# A minibinder against a DUF2846 domain-containing protein

The surface that the binder covered was made mostly of loops. One loop presented two prolines, a valine, a methionine, a tyrosine and a serine, and beside it a short helix added a phenylalanine and a leucine. This patch belonged to the target, a DUF2846 domain-containing protein from Gammaproteobacteria.

Target sequence: MKYLYCLFLLFLAGCAQPPKNALNYSDAEVGSPNENNAVLVLYRKTVPPVMYSVTSKVNGKEFATLPNNAFSWTYLPAGSHKIEIKWPFLALTPGKTIDLDVDAGKYYFIEFGGETNVAGFGAAAYNTHDITLSNFEQGLATVNSCCKYMPSKL

Starting minibinder, 64 residues long: SEDEDKYMFANDELFEIFKVIKELAKKGDALGIENYINYQFQIGKISLEEKQEFFIVKIILLSQ

Predicted complex (target, then binder):
Amino acid sequence: MKYLYCLFLLFLAGCAQPPKNALNYSDAEVGSPNENNAVLVLYRKTVPPVMYSVTSKVNGKEFATLPNNAFSWTYLPAGSHKIEIKWPFLALTPGKTIDLDVDAGKYYFIEFGGETNVAGFGAAAYNTHDITLSNFEQGLATVNSCCKYMPSKL
Amino acid sequence: SEDEDKYMFANDELFEIFKVIKELAKKGDALGIENYINYQFQIGKISLEEKQEFFIVKIILLSQ
């Protein structure tokens, strides 16, 4: 009976998450900005469609795969950068792209967000997404509370 | 293609469910897919939202 309850409690709730041994922000050894580089921190809370990961690119190069409640980071030199986020084709959802101008010596916390919308008098539902810059304090607090590290491929 | 499909999904458990649905879809077994998705929800392996998302996958795969 005791082991049956423990086994039953091991069934996962079905929201897609990073691996359970993934590092939090403080343990992920996120770099500090310096005279030559900014630090980009890209993060996703729980964002529908929730069963899919997104892929991301920085300047056309693959950066990180983000399930729900995940972040990754990289150094960026000062200047303009293109950040792209794409869904798999089965998600039936368009990707997003932004341009980001960064100064060396700063953190840039960038949120991938989204919501489900209902249209046609409730007959249809669709997701919309955005990529937005968070201020440092708010971005850091959010990533610390929501998110686990996914490795950068850069 | 298994390596490519795996990375679409947010975890390995969702990918394993997808693989079963894909095999059933090759047989045209719409009822089998529905029963499988509902079972995964009933035993707590997927959330209600993920169940709804898998029903969309069923439609896509059976439409091919």

Every structure and outcome here was a computer prediction of how the two proteins might bind, and nothing was measured. Each variant was made from the best design up to that point, the working design, and compared with it.

## Helix 4 and the loop after helix 1

We begin on the binder's helix 4, with F to Q at position 54. The phenylalanine had rested against target M51. The mutation was predicted to be harmless, ranking about level with the start, and it was not kept. Glutamine still reached target M51, which suggested that the ring was dispensable in this setting.

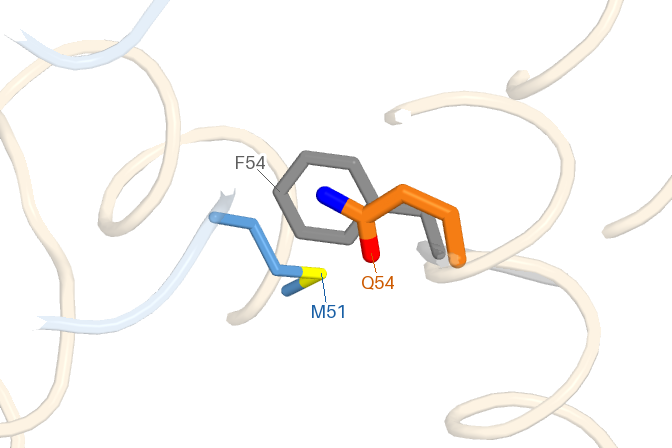
F to Q at position 54 beside target M51, with the old side chain in gray, the new one in orange and the target in blue. Only one of the repeated predictions is pictured each time, with dashes for its possible hydrogen bonds; the text counts only contacts that most of the models share.

In the loop after helix 1 came N to D at position 11, where the asparagine had only grazed target A16 and Q17. The ranking stayed about the same, and so the working design was left alone. The aspartate had no lasting contact, and binder A10 lost its packing against target Y52. Apparently little depended on those contacts.

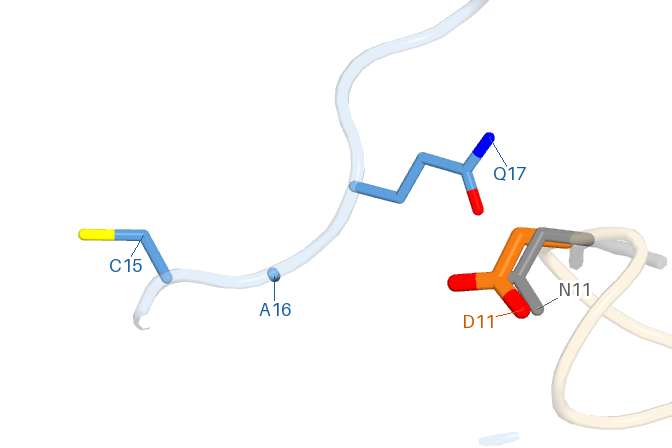
N to D at position 11, with target C15, A16 and Q17.

The next variant paired F to I at position 9 with E to W at position 49. Binder F9 had leaned on target Y52, and binder E49 on target V50. The result was a large predicted loss. The binder could no longer be placed reliably, so there were no new contacts to read. Either the missing ring or the added bulk might have been responsible.

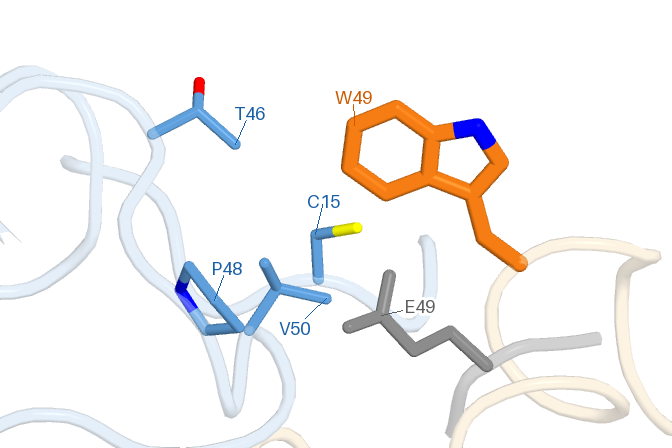
E to W at position 49, with target C15, T46, P48 and V50.

Another pair lay entirely in helix 4: E to N at position 49 and V to K at position 57. The glutamate had touched target V50, while the valine had just brushed target M51 and Y52. This variant ranked far lower, with no dependable arrangement of the complex. A lysine near those nonpolar side chains could have been costly, though it was not tested alone.

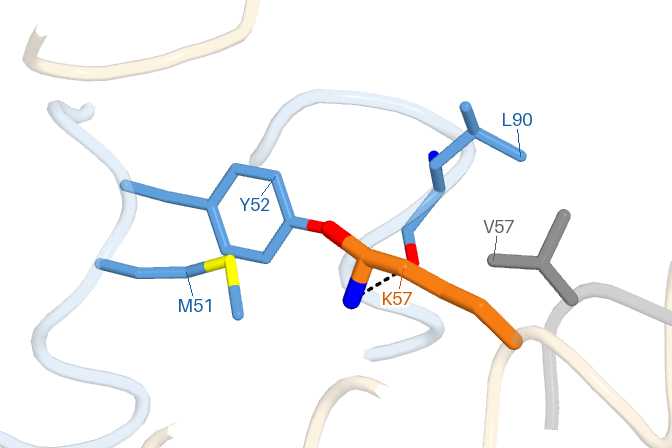
V to K at position 57, with target M51, Y52 and L90.

Then came F to Y at position 18, in helix 2, together with E to N at position 53, in helix 4. Binder F18 had lain against target L90. Binder E53 had touched target P49 and M51 and hydrogen-bonded to the backbone of target V50 and M51. The variant came out far ahead in the prediction and became the working design.

Binder Y18 stayed on target L90, and the shorter N53 kept only the packing against target M51. Elsewhere, binder F9 gained a backbone hydrogen bond to target S53, and binder E49 exchanged its packing on target V50 for a hydrogen bond to that residue's backbone. A smaller, neutral side chain at 53 may have let the target loop settle better, but the two mutations could not be separated.

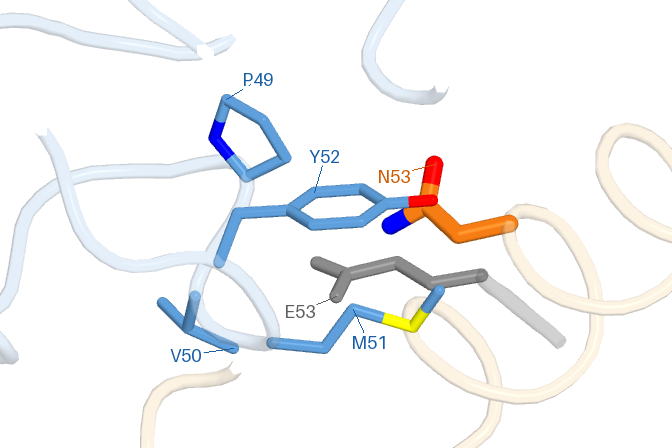
E to N at position 53, with target P49, V50, M51 and Y52.

## Around the target's methionine loop

At the start of helix 2, one variant combined D to N at position 12 with E to G at position 13. The aspartate had only skimmed target Q17, and the glutamate had no steady partner on the target. The pair scored far below the working design. Neither new residue held a contact, so the interface offered no explanation. Glycine tends to destabilize helices, which was one possible cause.

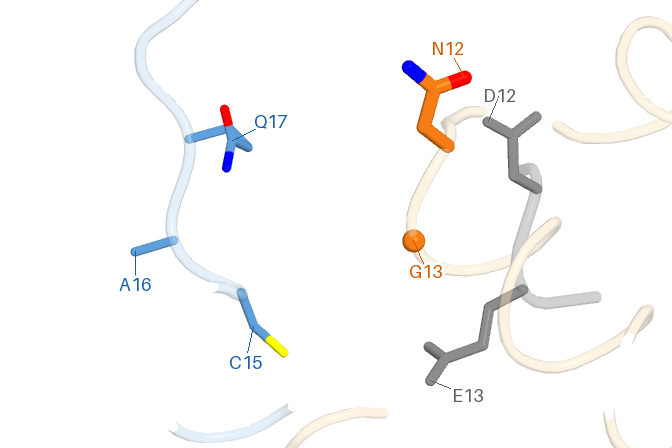
D to N at position 12 and E to G at position 13, with target C15, A16 and Q17.

Next were A to V at position 10 and I to Y at position 60. Binder A10 had shared a backbone hydrogen bond with target M51, and binder I60 had sat against target L90 and L92. Together the mutations were predicted to be very harmful. The valine kept the hydrogen bond and packed against target M51, Y52 and P67, while the tyrosine touched target F89 and L90 and no longer L92. The added contacts may have reflected crowding, and either larger side chain could have been at fault.

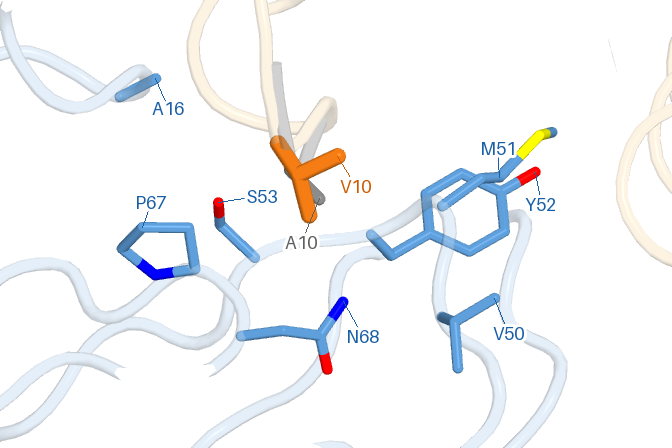
A to V at position 10, with target residues including M51, Y52, S53 and P67.

A single mutation, E to R at position 50, reversed the charge of a side chain that had rested on target M51. It ranked far lower, and the binder's position became uncertain. Arginine's length or its positive charge probably suited this site poorly.

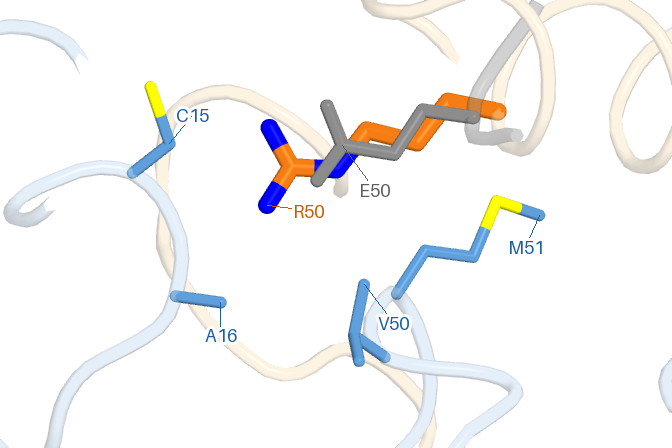
E to R at position 50, with target C15, A16, V50 and M51.

The same site changed again when E to W at position 50 accompanied E to W at position 13. Of these two binder glutamates, only E50 had touched the target steadily, at M51. The variant fell far behind in the prediction and yielded no trustworthy complex. Like the arginine result, this was consistent with a preference for glutamate at 50, although position 13 might have contributed.

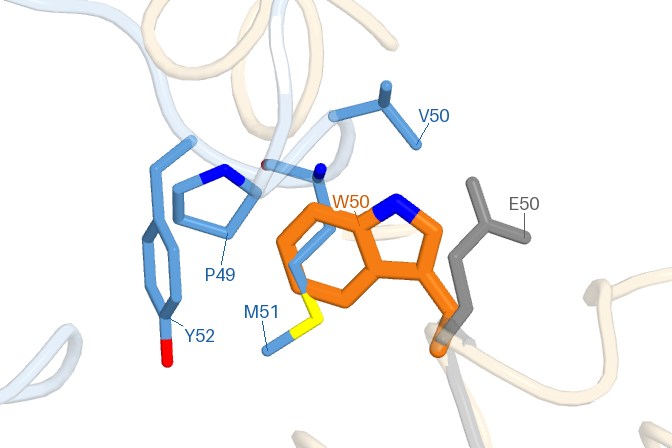
E to W at position 50, overlaid on the working design's pose, with target P49, V50, M51 and Y52.

Where helix 1 met the loop, M to I at position 8 came with F to N at position 9. Binder M8 had paired its backbone with target S53 and touched target P88 and L90. Binder F9 had covered target M51 and Y52 and made its own backbone hydrogen bond to target S53. The predicted loss was large, and no clear binding mode emerged. A branched side chain at 8 might have disturbed the backbone pairing, or asparagine might have left the nonpolar surface uncovered.

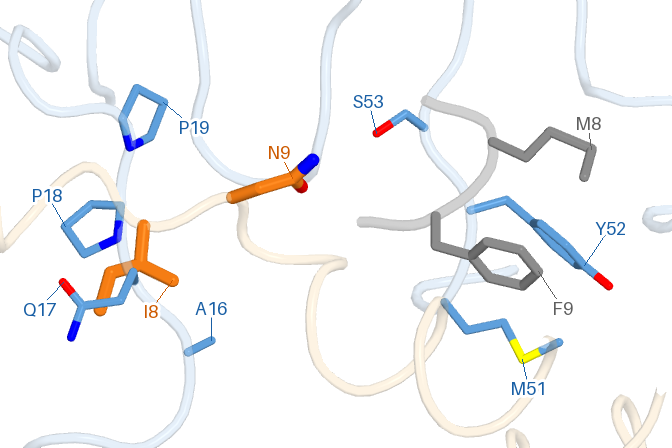
M to I at position 8 and F to N at position 9, overlaid on the working design's pose, with target residues including M51, Y52 and S53.

Back in helix 4, N to L at position 53 replaced the asparagine that lay against target M51. This mutation alone was predicted to be very harmful, leaving the docking unresolved. Leucine is broadly similar in shape but bulkier and nonpolar, so the site seemed to favor a compact polar group, perhaps because the target's backbone ran close by.

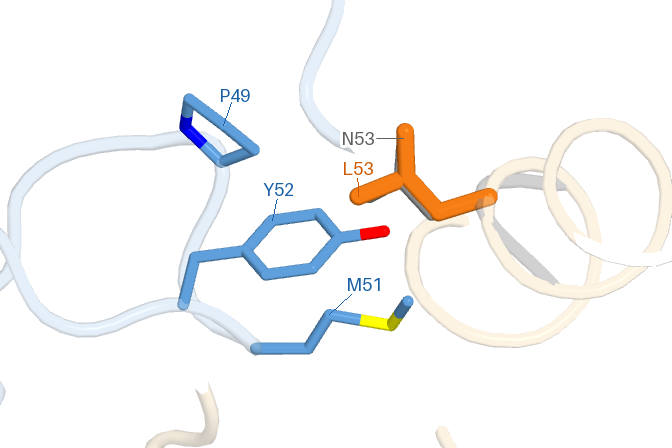
N to L at position 53, overlaid on the working design's pose, with target P49, M51 and Y52.

In the loop, A to L at position 10 enlarged the residue whose backbone had bonded to target M51. The variant scored far below the working design and could not be positioned with confidence. As with valine, a plausible reading was that a larger side chain had too little room where the two backbones met.

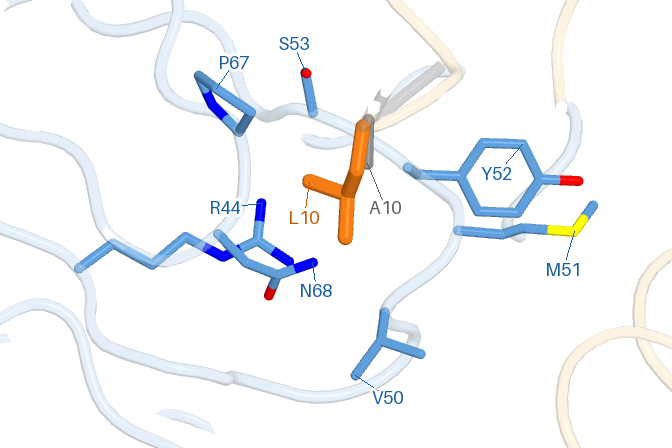
A to L at position 10, overlaid on the working design's pose, with target residues including M51, Y52, P67 and N68.

With V to L at position 57, one carbon was added to a side chain in only glancing contact with target M51 and Y52. A large predicted loss followed, again without a reliable structure. Both replacements tried here, lysine and leucine, were longer than valine, which suggested that space was limited despite the light contact.

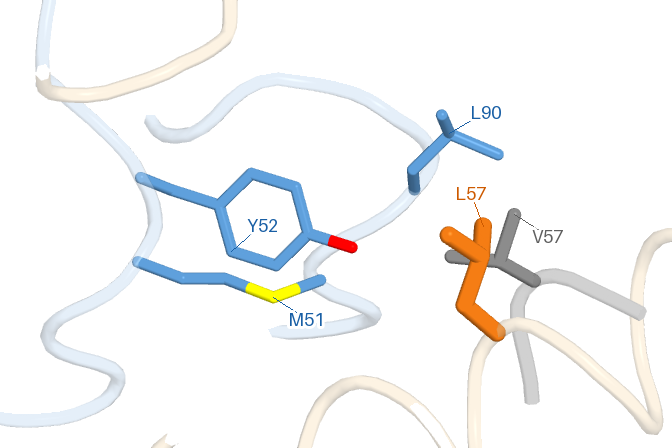
V to L at position 57, with target M51, Y52 and L90.

## Along helices 1 and 2

The next variant carried Y to E at position 7 and L to E at position 31. Binder Y7, in helix 1, had lightly touched target S53 and T65, whereas binder L31, in helix 3, had no regular contact. The pair ranked higher, and both mutations entered the working design.

Binder E7 packed against target T65, hydrogen-bonded to it and formed a salt bridge with target K153, although it also came near the like charge of target E62. Binder E31 made no steady contact. The new polar interactions were the likelier source of the gain, but no variant isolated them.

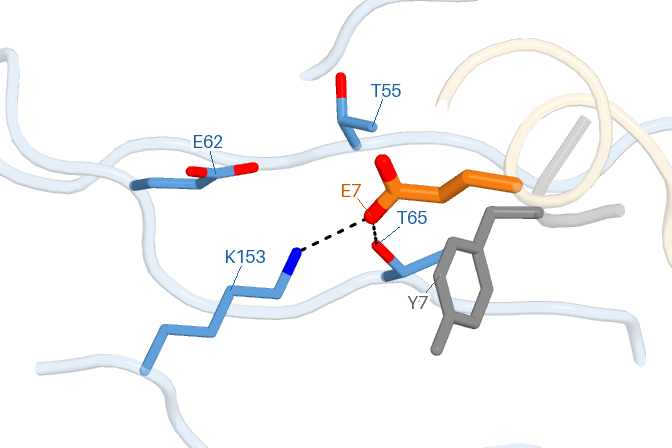
Y to E at position 7, with target T55, E62, T65 and K153.

In helix 2, L to V at position 14 shortened a side chain that had pressed on target M51. The mutation was predicted to be helpful and was carried forward. Valine still touched the methionine, and binder A10 now packed against target P67. The smaller residue may have allowed the neighboring binder loop to sit closer to the target.

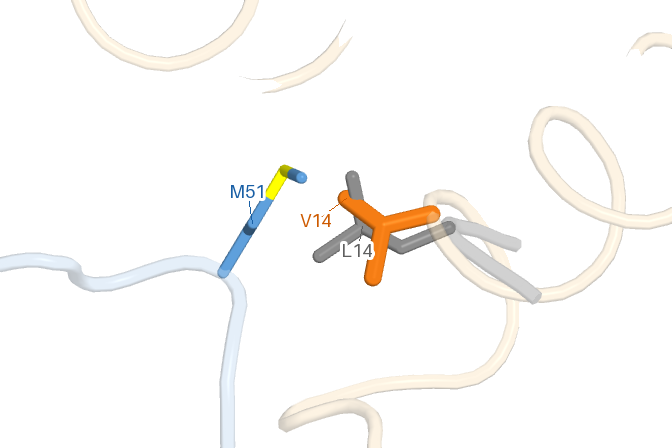
L to V at position 14, with target M51.

## The face of helix 4 and the edges of the site

One variant joined E to I at position 49 with Q to F at position 64. Binder E49 had hydrogen-bonded to the backbone of target V50, and the binder's terminal Q64 had scarcely reached target F89. It came out far behind in the prediction. The isoleucine merely brushed target A125, and the phenylalanine found no stable partner. Losing the hydrogen bond was a likely cause, though the terminal mutation could not be excluded.

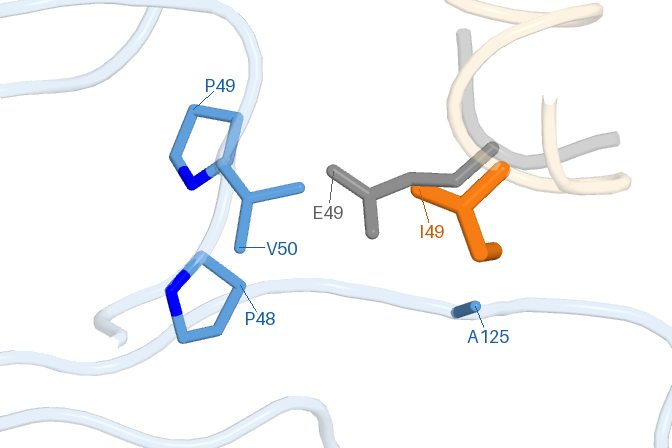
E to I at position 49, with target P48, P49, V50 and A125.

Another combined E to K at position 7 with N to F at position 53. The glutamate had engaged target T65 and K153, and the asparagine had touched target M51. This variant ranked far lower, and its placement was too uncertain to interpret. Lysine might have been repelled by target K153, while phenylalanine put a nonpolar group where leucine had already fared poorly.

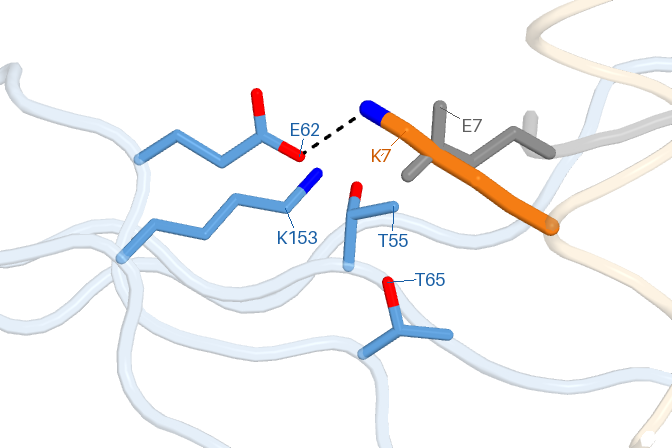
E to K at position 7, with target T55, E62, T65 and K153.

The pair E to L at position 50 and N to L at position 53 replaced two polar side chains that had both rested on target M51. The predicted loss was large, with no well-defined complex. Leucine at 53 had been damaging by itself in an earlier design, so this said little about position 50. Greasier neighbors apparently did not guarantee a better fit around the methionine.

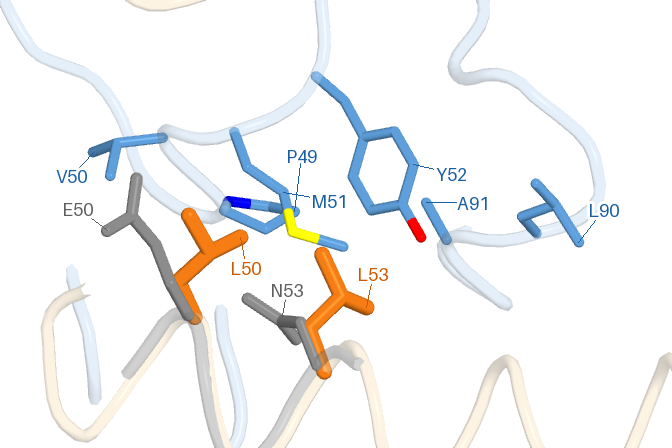
E to L at position 50 and N to L at position 53, overlaid on the working design's pose, with target residues including P49, V50, M51 and Y52.

The mutation F to Q at position 54 then recurred, in a working design whose phenylalanine still lay against target M51. This time it was predicted to be very harmful, and the binder had no convincing position on the target. The same change had been harmless in the starting design. With smaller binder residues now at 14 and 53, the ring may have become more important for enclosing the methionine.

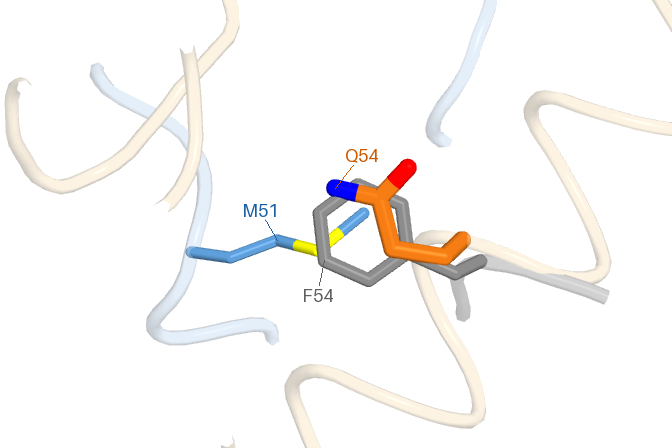
F to Q at position 54, overlaid on the working design's pose, with target M51.

## The whole interface

The best design overall carried five mutations: Y to E at position 7, L to V at position 14, F to Y at position 18, L to E at position 31 and E to N at position 53. It ranked far higher than the start, and its interface was predicted with confidence.

Final sequence: SEDEDKEMFANDEVFEIYKVIKELAKKGDAEGIENYINYQFQIGKISLEEKQNFFIVKIILLSQ

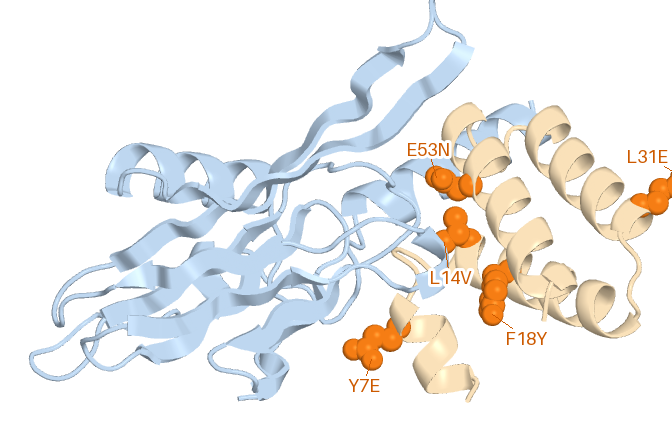
The whole final complex, with the target in pale blue, the binder in pale orange and the side chains that differ from the start as orange spheres.

The predictions favored a binder that surrounded target M51 and hydrogen-bonded to the loop carrying it. Binder M8, F9 and A10 supplied backbone hydrogen bonds to target S53 and M51, with a flexible nonpolar side chain at 8, an aromatic ring at 9 and a very small residue at 10. Binder E49 added a bond to the backbone of target V50. Around the methionine, the preferred binder residues were a mixture: valine at 14, glutamate at 50, a short neutral amide at 53 and, in the final setting, phenylalanine at 54.

Beyond that center, the favored design covered target L90 and L92 with an aromatic residue at binder position 18 and isoleucines at 56 and 60. It also offered an acidic side chain at 7 to target T65 and K153. The evidence for 7, 18 and 60 came from paired mutations, and 56 was never varied.

The predictions argued against larger side chains at binder positions 10 and 57, nonpolar ones at 53 and arginine at 50. Less directly, they disfavored lysine at 7, glycine at 13 and replacing the residues at 8, 9 or 49. On this surface, they preferred side chains that fitted closely and preserved the polar contacts over added hydrophobic bulk.